# Editing a minibinder against a phage head-tail adapter protein

The target is a phage head-tail adapter protein from Bacillota.

Target sequence: MRYDTPIFFQKIEHGAYDAATGNYGPQTISETRRMASVFDTGVDMMRLIYGRIEDGSVTAHIQNHYDRAFDRIRIGEKLYKVERARNLRHKQTFVLTEVQE

Starting binder: GPRELTEEEKSLLRGVFALAWLESEEDEQRLRLILRGMPPEERNAFISIVEAYLAAPDGAPSPEAAEIIRPFFDDEDEARAALRRYLRIAREQQ

The two are predicted to dock like this:
């Protein structure tokens, strides 16, 4: 198994409120990289089980636990939400579905 | 030589193991739904691949199958124990 695909755990921080303008500042995104093995999950089976998968799904394996809070995962130019996650003793598996920004 | 999988067979394995982790009764029901919803030839292919994997004397009869299956489990012993459960459930859907 090759763990050669960088994936990025994103944490989205709320922009600061500016009382002088009555507006919030821009959101900021911090990223933490992990190397993963990533494969297509299979659209037909996702549709069979969830009935609601509108975009492609991938499955990502990492060889450690990512234990920090995060909002989504970026892989290349695509953003994903976690549909399911499994913690093994020393590694994790994520089933991801694509979201739009 | 090693057992080669088609792209369709690889996709089948990835889908089953991504979606049915067998950690609960709900997971077993999910596996049954997936297997029952397959065309019979796909179910037979899944059974054949798992049988070939389990039949190997030293645990490496199909490197392509192992590459897909092993990341879902902590070690080979856990993988084999789980695959026996997958196989039993799959045979029940025949």
């Amino acid at each position: 198994m090759r763990y050669d695909t960088p994936i990025f755990f994103q944490k989205i921080e709320h922009g600061a409120y500016d009382a002088a303008t009555g507006n919030y500042g821009p959101q900021t995104i911090s990223e933490t990289r992990r190397m993963a093995s990533v494969f297509d999950t299979g659209v037909d089976m996702m549709r069979l089980i969830y009935g609601r998968i509108e975009d492609g799904s991938v499955t990502a394996h990492i060889q450690n636990h990512y234990d920090r809070a995060f909002d989504r995962i970026r892989i290349g130019e695509k953003l994903y939400k976690v549909e399911r996650a499994r913690n093994l003793r020393h590694k994790q598996t994520f089933v991801l579905t694509e979201v739009q920004e | 030589g090693p057992r080669e999988l088609t792209e369709e067979e690889k996709s089948l394995l990835r889908g089953v193991f991504a979606l049915a982790w067998l950690e609960s009764e709900e997971d077993e029901q999910r596996l049954r739904l997936i297997l029952r919803g397959m065309p019979p030839e796909e179910r037979n292919a899944f059974i054949s691949i798992v049988e070939a994997y389990l039949a190997a004397p030293d645990g490496a009869p199909s490197p392509e199958a192992a590459e897909i299956i092993r990341p879902f489990f902590d070690d080979e012993d856990e993988a084999r124990a789980a695959l026996r459960r997958y196989l039993r459930i799959a045979r029940e859907q025949q």

All structures and binding outcomes here are computed predictions, not laboratory measurements.

## Candidate 1: A18S/R70L/F72L

What does A18S/R70L/F72L do to predicted affinity, relative to the reference (the best binder so far, initially the starting one)?

Result: Lowers it sharply. Binder Ser18 gains a hydrogen bond to target Thr59, but Leu72 loses phenylalanine's packing against target Thr59 and Thr93. Leucine may fill that site poorly. The reference stays, as it does unless a replacement is stated.

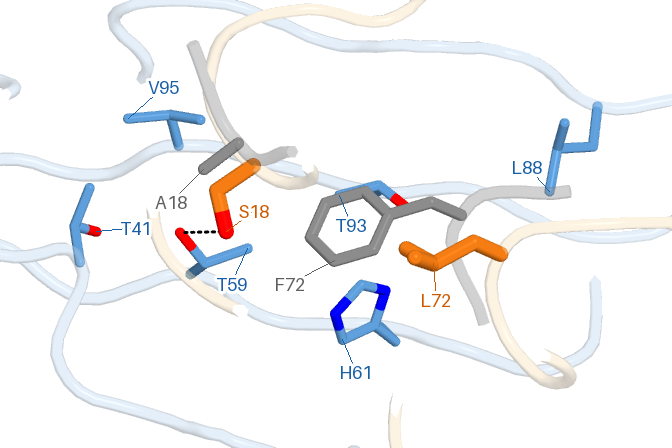
F72L and A18S near target Thr59, His61 and Thr93, with old side chains gray, new ones orange and target residues blue. These views use one predicted model apiece and draw its polar contacts as dashes; some don't hold up in repeat predictions, and the text doesn't count them.

## Candidate 2: M38Q/P71R/D75W

Good or bad for predicted binding: M38Q/P71R/D75W?

Result: Very bad. No reliable pose emerges, so the cause is uncertain. The edits remove binder Pro71, which rests against target Met1 and His61, and Asp75, which pairs with target Arg89.

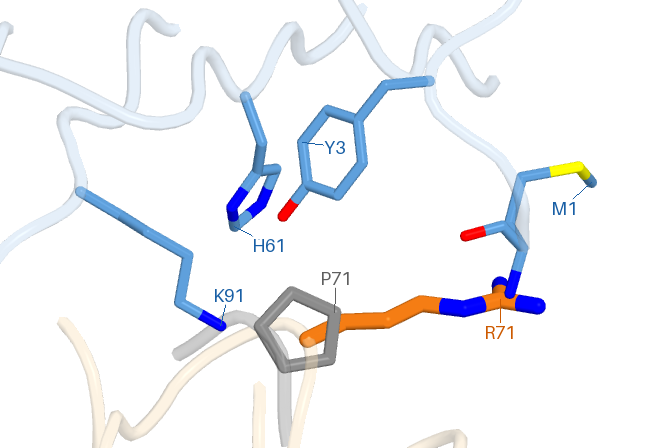
P71R near target Met1, Tyr3, His61 and Lys91.

## Candidate 3: R30F/D74E

Is the R30F/D74E variant predicted to bind worse?

Result: No, about equally. Binder Glu74 keeps the salt bridge to target Arg89 and trades contact with target Leu88 for His90. Phe30 removes a positive charge beside target Arg84, but binder Asp27 loses its bridge to that arginine. Gains and losses may cancel.

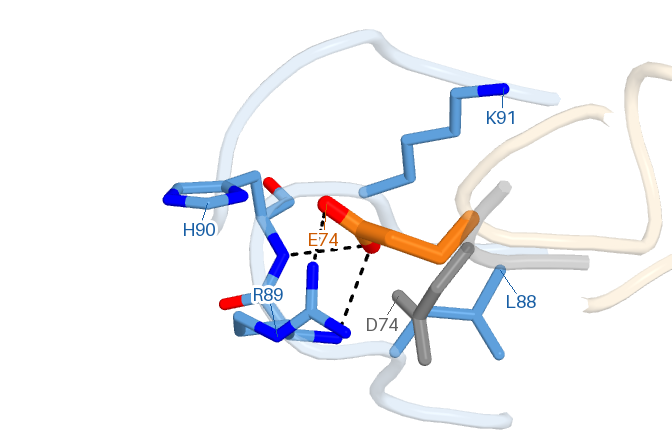
D74E beside target Leu88, Arg89, His90 and Lys91.

## Candidate 4: E23Q/L33F/F72Y

Would E23Q/L33F/F72Y make modelled binding worse or better?

Result: Worse. Binder Tyr72 keeps phenylalanine's contacts, and Phe33 adds target Leu48. Neutral Gln23, however, reduces a salt bridge with target Arg86 to a hydrogen bond, a plausible cost.

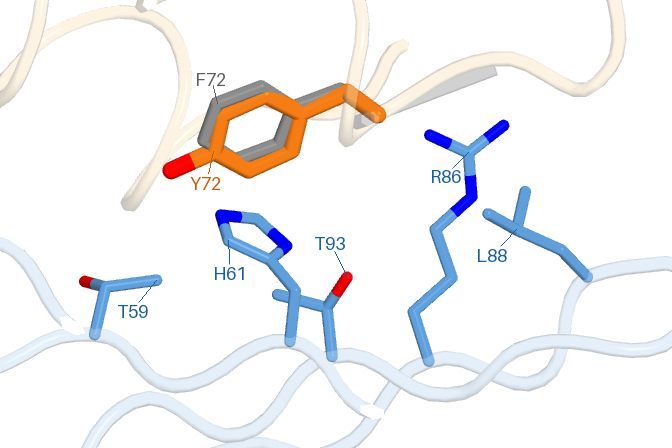
F72Y among target Thr59, His61, Arg86 and Thr93.

## Candidate 5: S11D/A20D

Does S11D/A20D make the binder stickier in the prediction?

Result: No, far less sticky, with no dependable pose. Binder Ser11 only grazes target Thr41 and Gly42, and Ala20 grazes target Arg84. These contacts do not explain the loss, though partly burying a new charge could be costly.

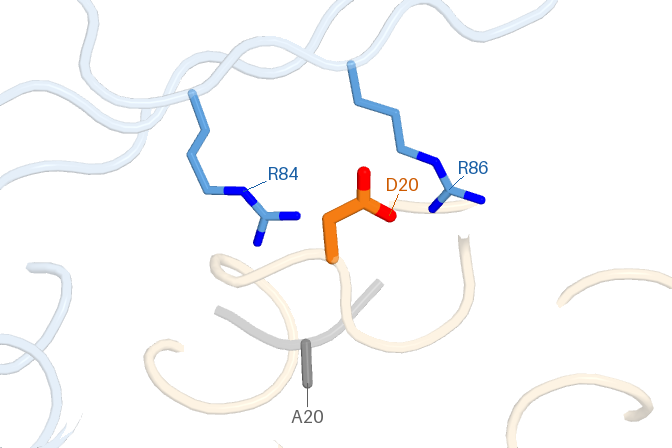
A20D, overlaid on the reference pose, near target Arg84 and Arg86.

## Candidate 6: L19I/R30E

What does L19I/R30E do to predicted affinity?

Result: Lowers it. Binder Glu30 turns a like-charge encounter with target Arg84 into a salt bridge, while Ile19 shifts from target Met46 to Ile49. Isoleucine branches closer to the backbone than leucine, and a poorer fit may outweigh the new charge pair.

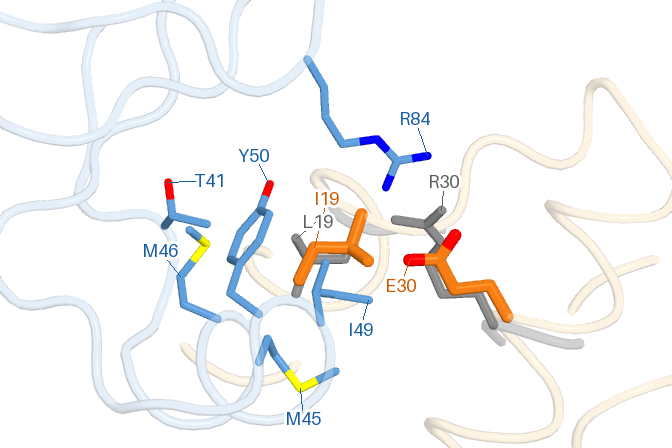
L19I and R30E near target Met45, Met46, Ile49 and Arg84.

## Candidate 7: I68M/P71F/D75Y

Is I68M/P71F/D75Y good or bad for computed binding?

Result: Very bad. Binder Phe71 reaches target Tyr3, but neighboring Phe72 loses target Thr59 and Thr93. Tyr75 also gives up the salt bridge to target Arg89. The added bulk may displace better contacts.

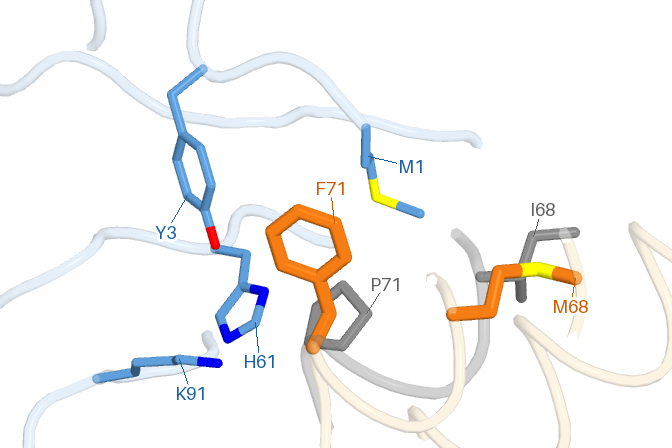
P71F and I68M near target Met1, Tyr3 and His61.

## Candidate 8: A18R/L19F/R30V

Is the A18R/L19F/R30V variant expected to bind worse?

Result: Yes, far worse, and its placement is uncertain. Binder Ala18 sits close to target Thr41, Thr59 and Val95, while Leu19 lies against target Met45 and Met46. Arginine and phenylalanine may be too large here.

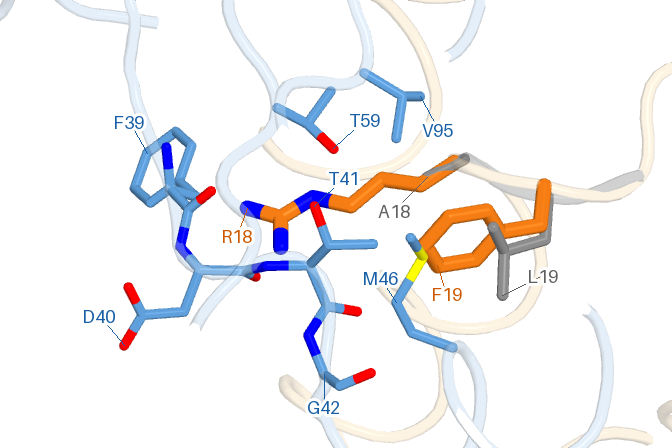
L19F and A18R, overlaid on the reference pose, near target Thr41, Met46, Thr59 and Val95.

## Candidate 9: L12I/W21H/E23Q

Would L12I/W21H/E23Q leave predicted binding worse or better?

Result: Much worse. Binder Trp21 spreads across target Arg84, Ala85, Arg86 and Val95, whereas the smaller His21 keeps only Arg86. Gln23 also drops the salt bridge to that arginine. Both losses probably matter.

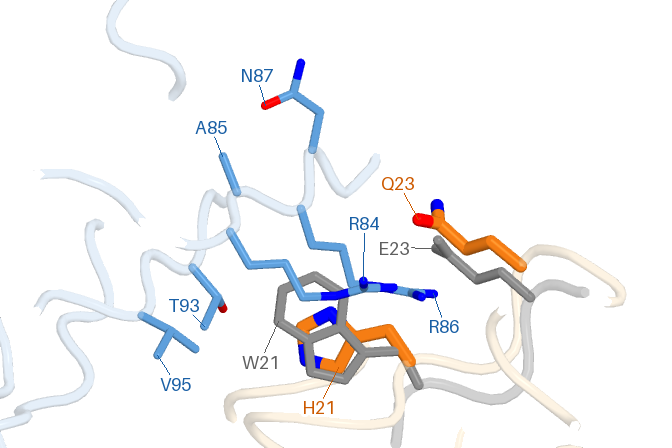
W21H and E23Q near target Arg84, Ala85, Arg86 and Val95.

## Candidate 10: P71L/F72L

Does P71L/F72L make the modelled binder stickier?

Result: No, much less sticky. Binder Leu71 adds target Tyr3, but Leu72 no longer lies against target Thr59, His61 or Thr93. Its backbone still bonds to target Arg86, suggesting that the ring's packing is what is missed.

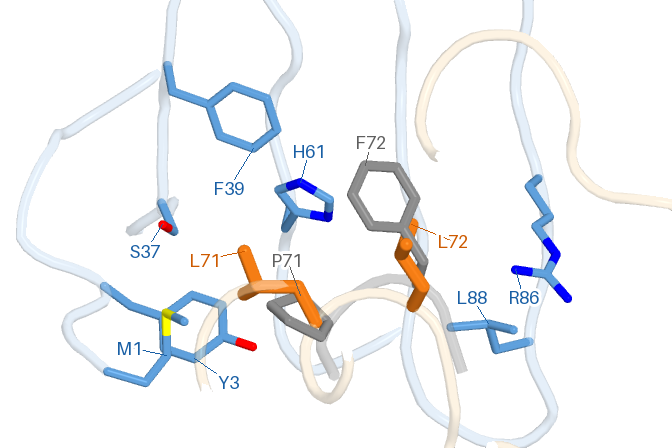
P71L and F72L near target Met1, Tyr3, His61 and Arg86.

## Candidate 11: A18S/E28K/D77A

What does A18S/E28K/D77A do to computed affinity?

Result: Raises it. Binder Ser18 hydrogen-bonds to target Thr59 and, through a backbone bond, to Arg84, although binder Gly15 loses its bond to target Thr41. A small hydroxyl seems to suit this spot, now with binder Phe72 intact. Lys28 and Ala77 make no lasting target contact but could help indirectly. All three edits carry forward into the new reference.

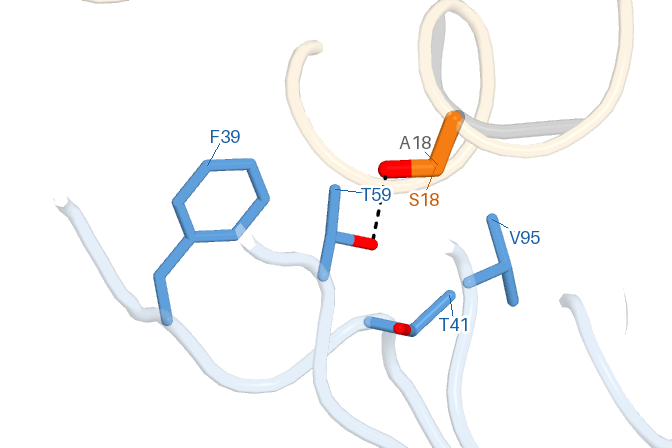
A18S among target Phe39, Thr41, Thr59 and Val95.

## Candidate 12: L12F/E23V/L33N

Good or bad for modelled binding: L12F/E23V/L33N?

Result: Very bad. Binder Val23 cannot form a salt bridge with target Arg86, and polar Asn33 leaves target Ile49. Phe12 merely brushes target Met45, so it seems to offer no compensation.

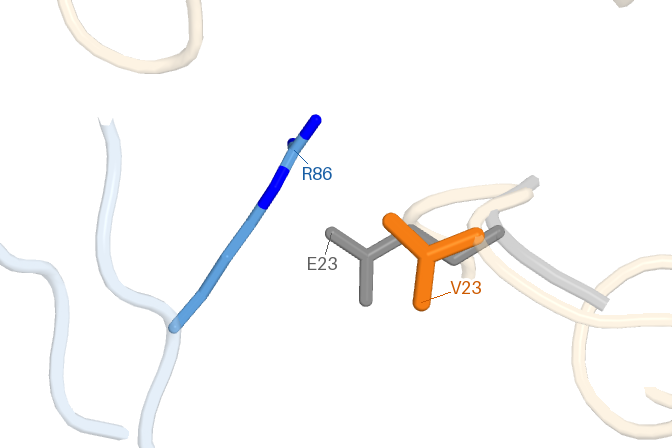
E23V beside target Arg86.

## Candidate 13: L19G/F72M/D74L

Is the L19G/F72M/D74L variant predicted to bind worse?

Result: Yes, far worse, with no trustworthy pose. The binder gives up Leu19 against target Met45 and Met46, the Phe72 ring against target Thr59 and His61, and Asp74's charge beside target Arg89. Their separate costs are unknown.

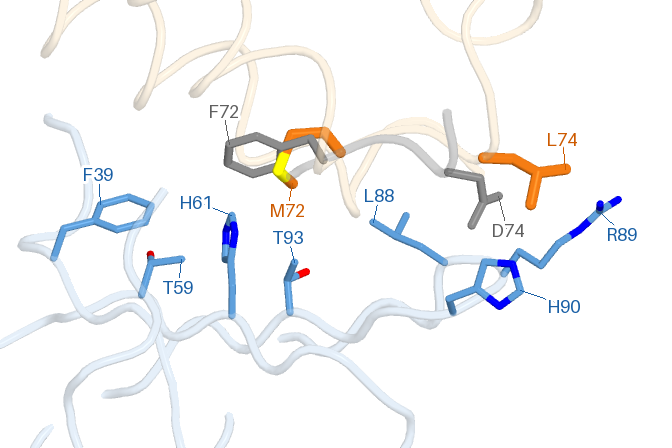
F72M and D74L near target Thr59, His61, Arg89 and Thr93.

## Candidate 14: W21Y/E23Y/D27P

Would W21Y/E23Y/D27P make expected binding worse or better?

Result: Much worse. Binder Tyr21 retains only target Arg86 from tryptophan's broad footprint. Tyr23 finds a hydrogen bond to target Tyr50, but the salt bridges from binder positions 23 and 27 to target Arg86 and Arg84 vanish. Proline may also distort the binder's second helix.

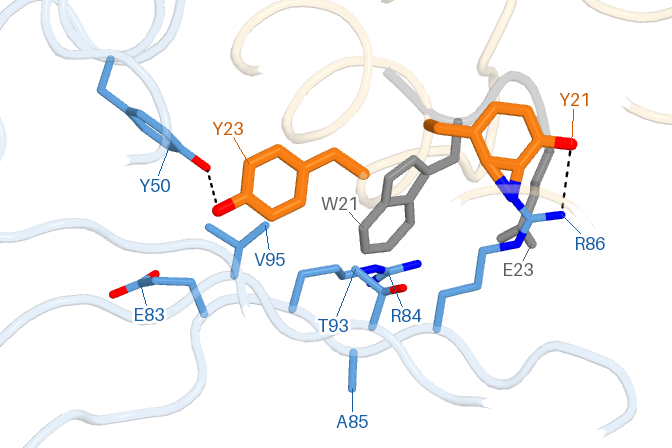
W21Y and E23Y near target Tyr50, Arg84 and Arg86.

## Candidate 15: L19I/I34F

Is the binder predicted to be stickier with L19I/I34F?

Result: No, less sticky. Binder Phe34 adds target Leu48, but Ile19 exchanges target Thr41 and Met46 for Ile49, and Ser18 packs less against target Thr59. As in candidate 6, isoleucine may fit less well than leucine.

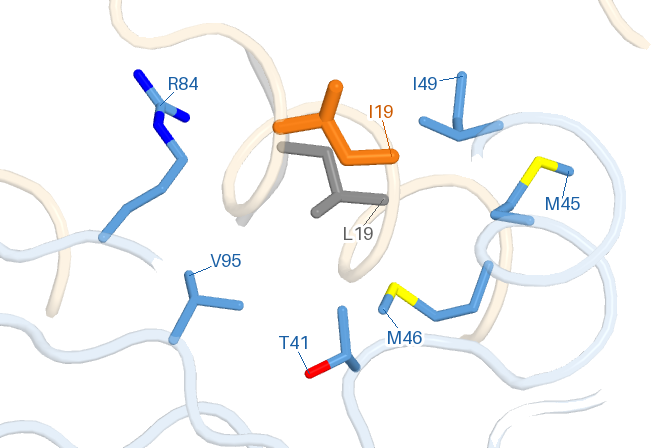
L19I near target Thr41, Met45, Met46 and Ile49.

## Candidate 16: F72H/D74E

What does F72H/D74E do to predicted affinity?

Result: Lowers it. Binder His72 keeps target His61 but loses Phe39, Thr59 and Thr93. Glu74 lacks the salt bridge to target Arg89 this time. Since candidate 3 tolerated D74E, the smaller, more polar ring is the likelier cause.

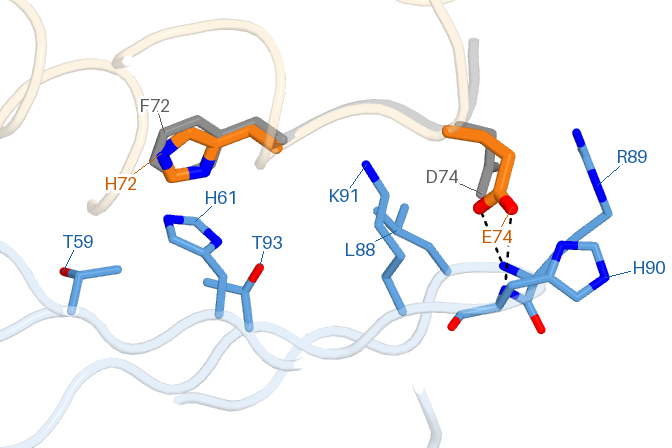
F72H and D74E near target Thr59, His61, Arg89 and His90.

## Candidate 17: E23R/L33G

Good or bad for computed binding: E23R/L33G?

Result: Bad. Binder Arg23 puts a positive charge beside target Arg86, probably replacing attraction with repulsion. Gly33 has no side chain to offer target Ile49 and may loosen its helix, and binder Arg30 loses that contact too.

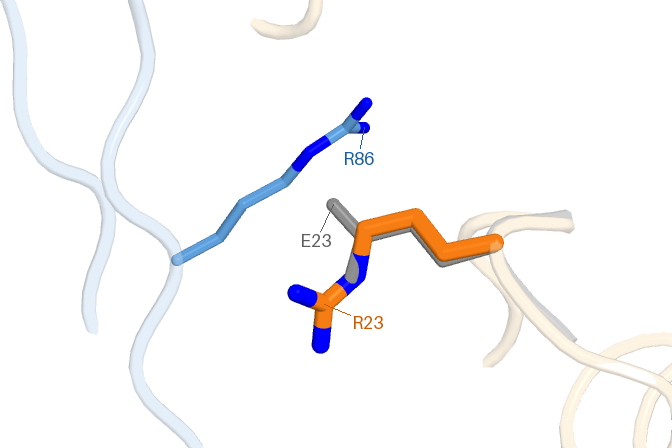
E23R beside target Arg86.

## Candidate 18: V16M/S18I

Is the V16M/S18I variant expected to bind worse?

Result: Yes, far worse. Binder Ile18 gains packing with target Phe39 and Thr41 but cannot keep serine's hydrogen bond to target Thr59. Binder Met16 and Ile34 both draw away from target Met45. The larger side chains may disturb a close fit.

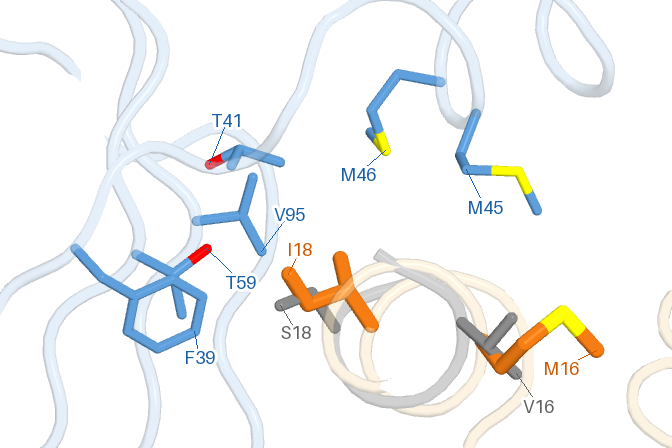
S18I and V16M near target Phe39, Thr41, Met45 and Thr59.

## Candidate 19: D27E/L33I

Would D27E/L33I make predicted binding worse or better?

Result: Better. The longer binder Glu27 keeps the salt bridge to target Arg84, and binder Arg30 gains a hydrogen bond to target Tyr50. Yet Ile33 only skims target Leu48 and Ile49, binder Leu19 loses its backbone bond to target Arg84, and binder Glu78 its bridge to target Arg89. The contacts do not clearly explain the gain. Both edits carry forward.

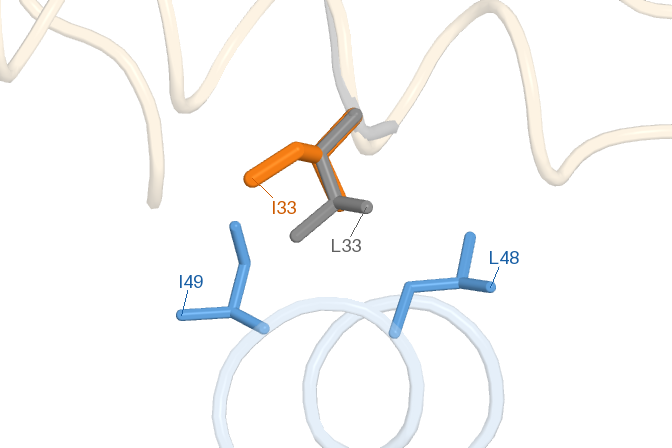
L33I near target Leu48 and Ile49.

## What this target wants from a binder

The best design is candidate 19, carrying A18S/D27E/E28K/L33I/D77A. It is predicted to bind far better than the starting binder, with a confidently modelled interface.

Final binder: GPRELTEEEKSLLRGVFSLAWLESEEEKQRLRIILRGMPPEERNAFISIVEAYLAAPDGAPSPEAAEIIRPFFDDEAEARAALRRYLRIAREQQ

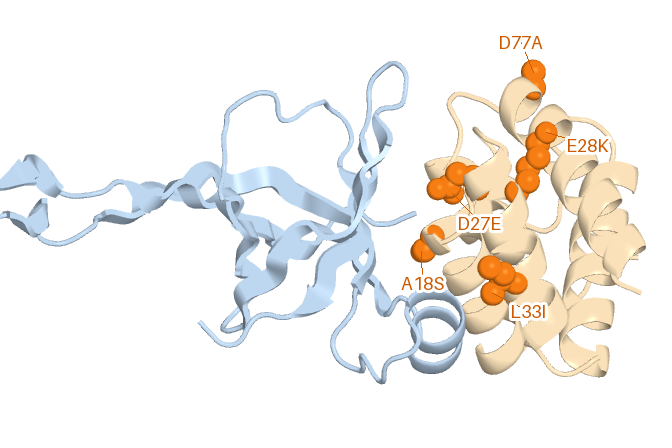
The final complex, with the target pale blue, the binder pale orange and side chains that differ from the start as orange spheres.

No edit was tried alone, so these preferences are inferred from combinations.

The predictions favor large aromatic side chains on the target's strands: binder Trp21 across target Arg84, Ala85 and Arg86, and Phe72 against target Phe39, Thr59, His61 and Thr93. Next to the latter, they favor compact Pro71 against target Met1 and His61. At binder position 18, they favor a small serine that bonds to target Thr59.

On the target's helix, they favor aliphatic side chains: binder Leu19 against target Met45, Met46 and Ile49, with Ile34 alongside. They also favor acids facing the target's arginines: binder Glu23 for Arg86, Glu27 for Arg84 and Asp74 for Arg89.

The predictions argue against shrinking the binder's rings at 21 and 72, adding bulk at 18 or 71, replacing Leu19, or removing the negative charge at 23. Extra contacts seem to be a poor trade when they displace these.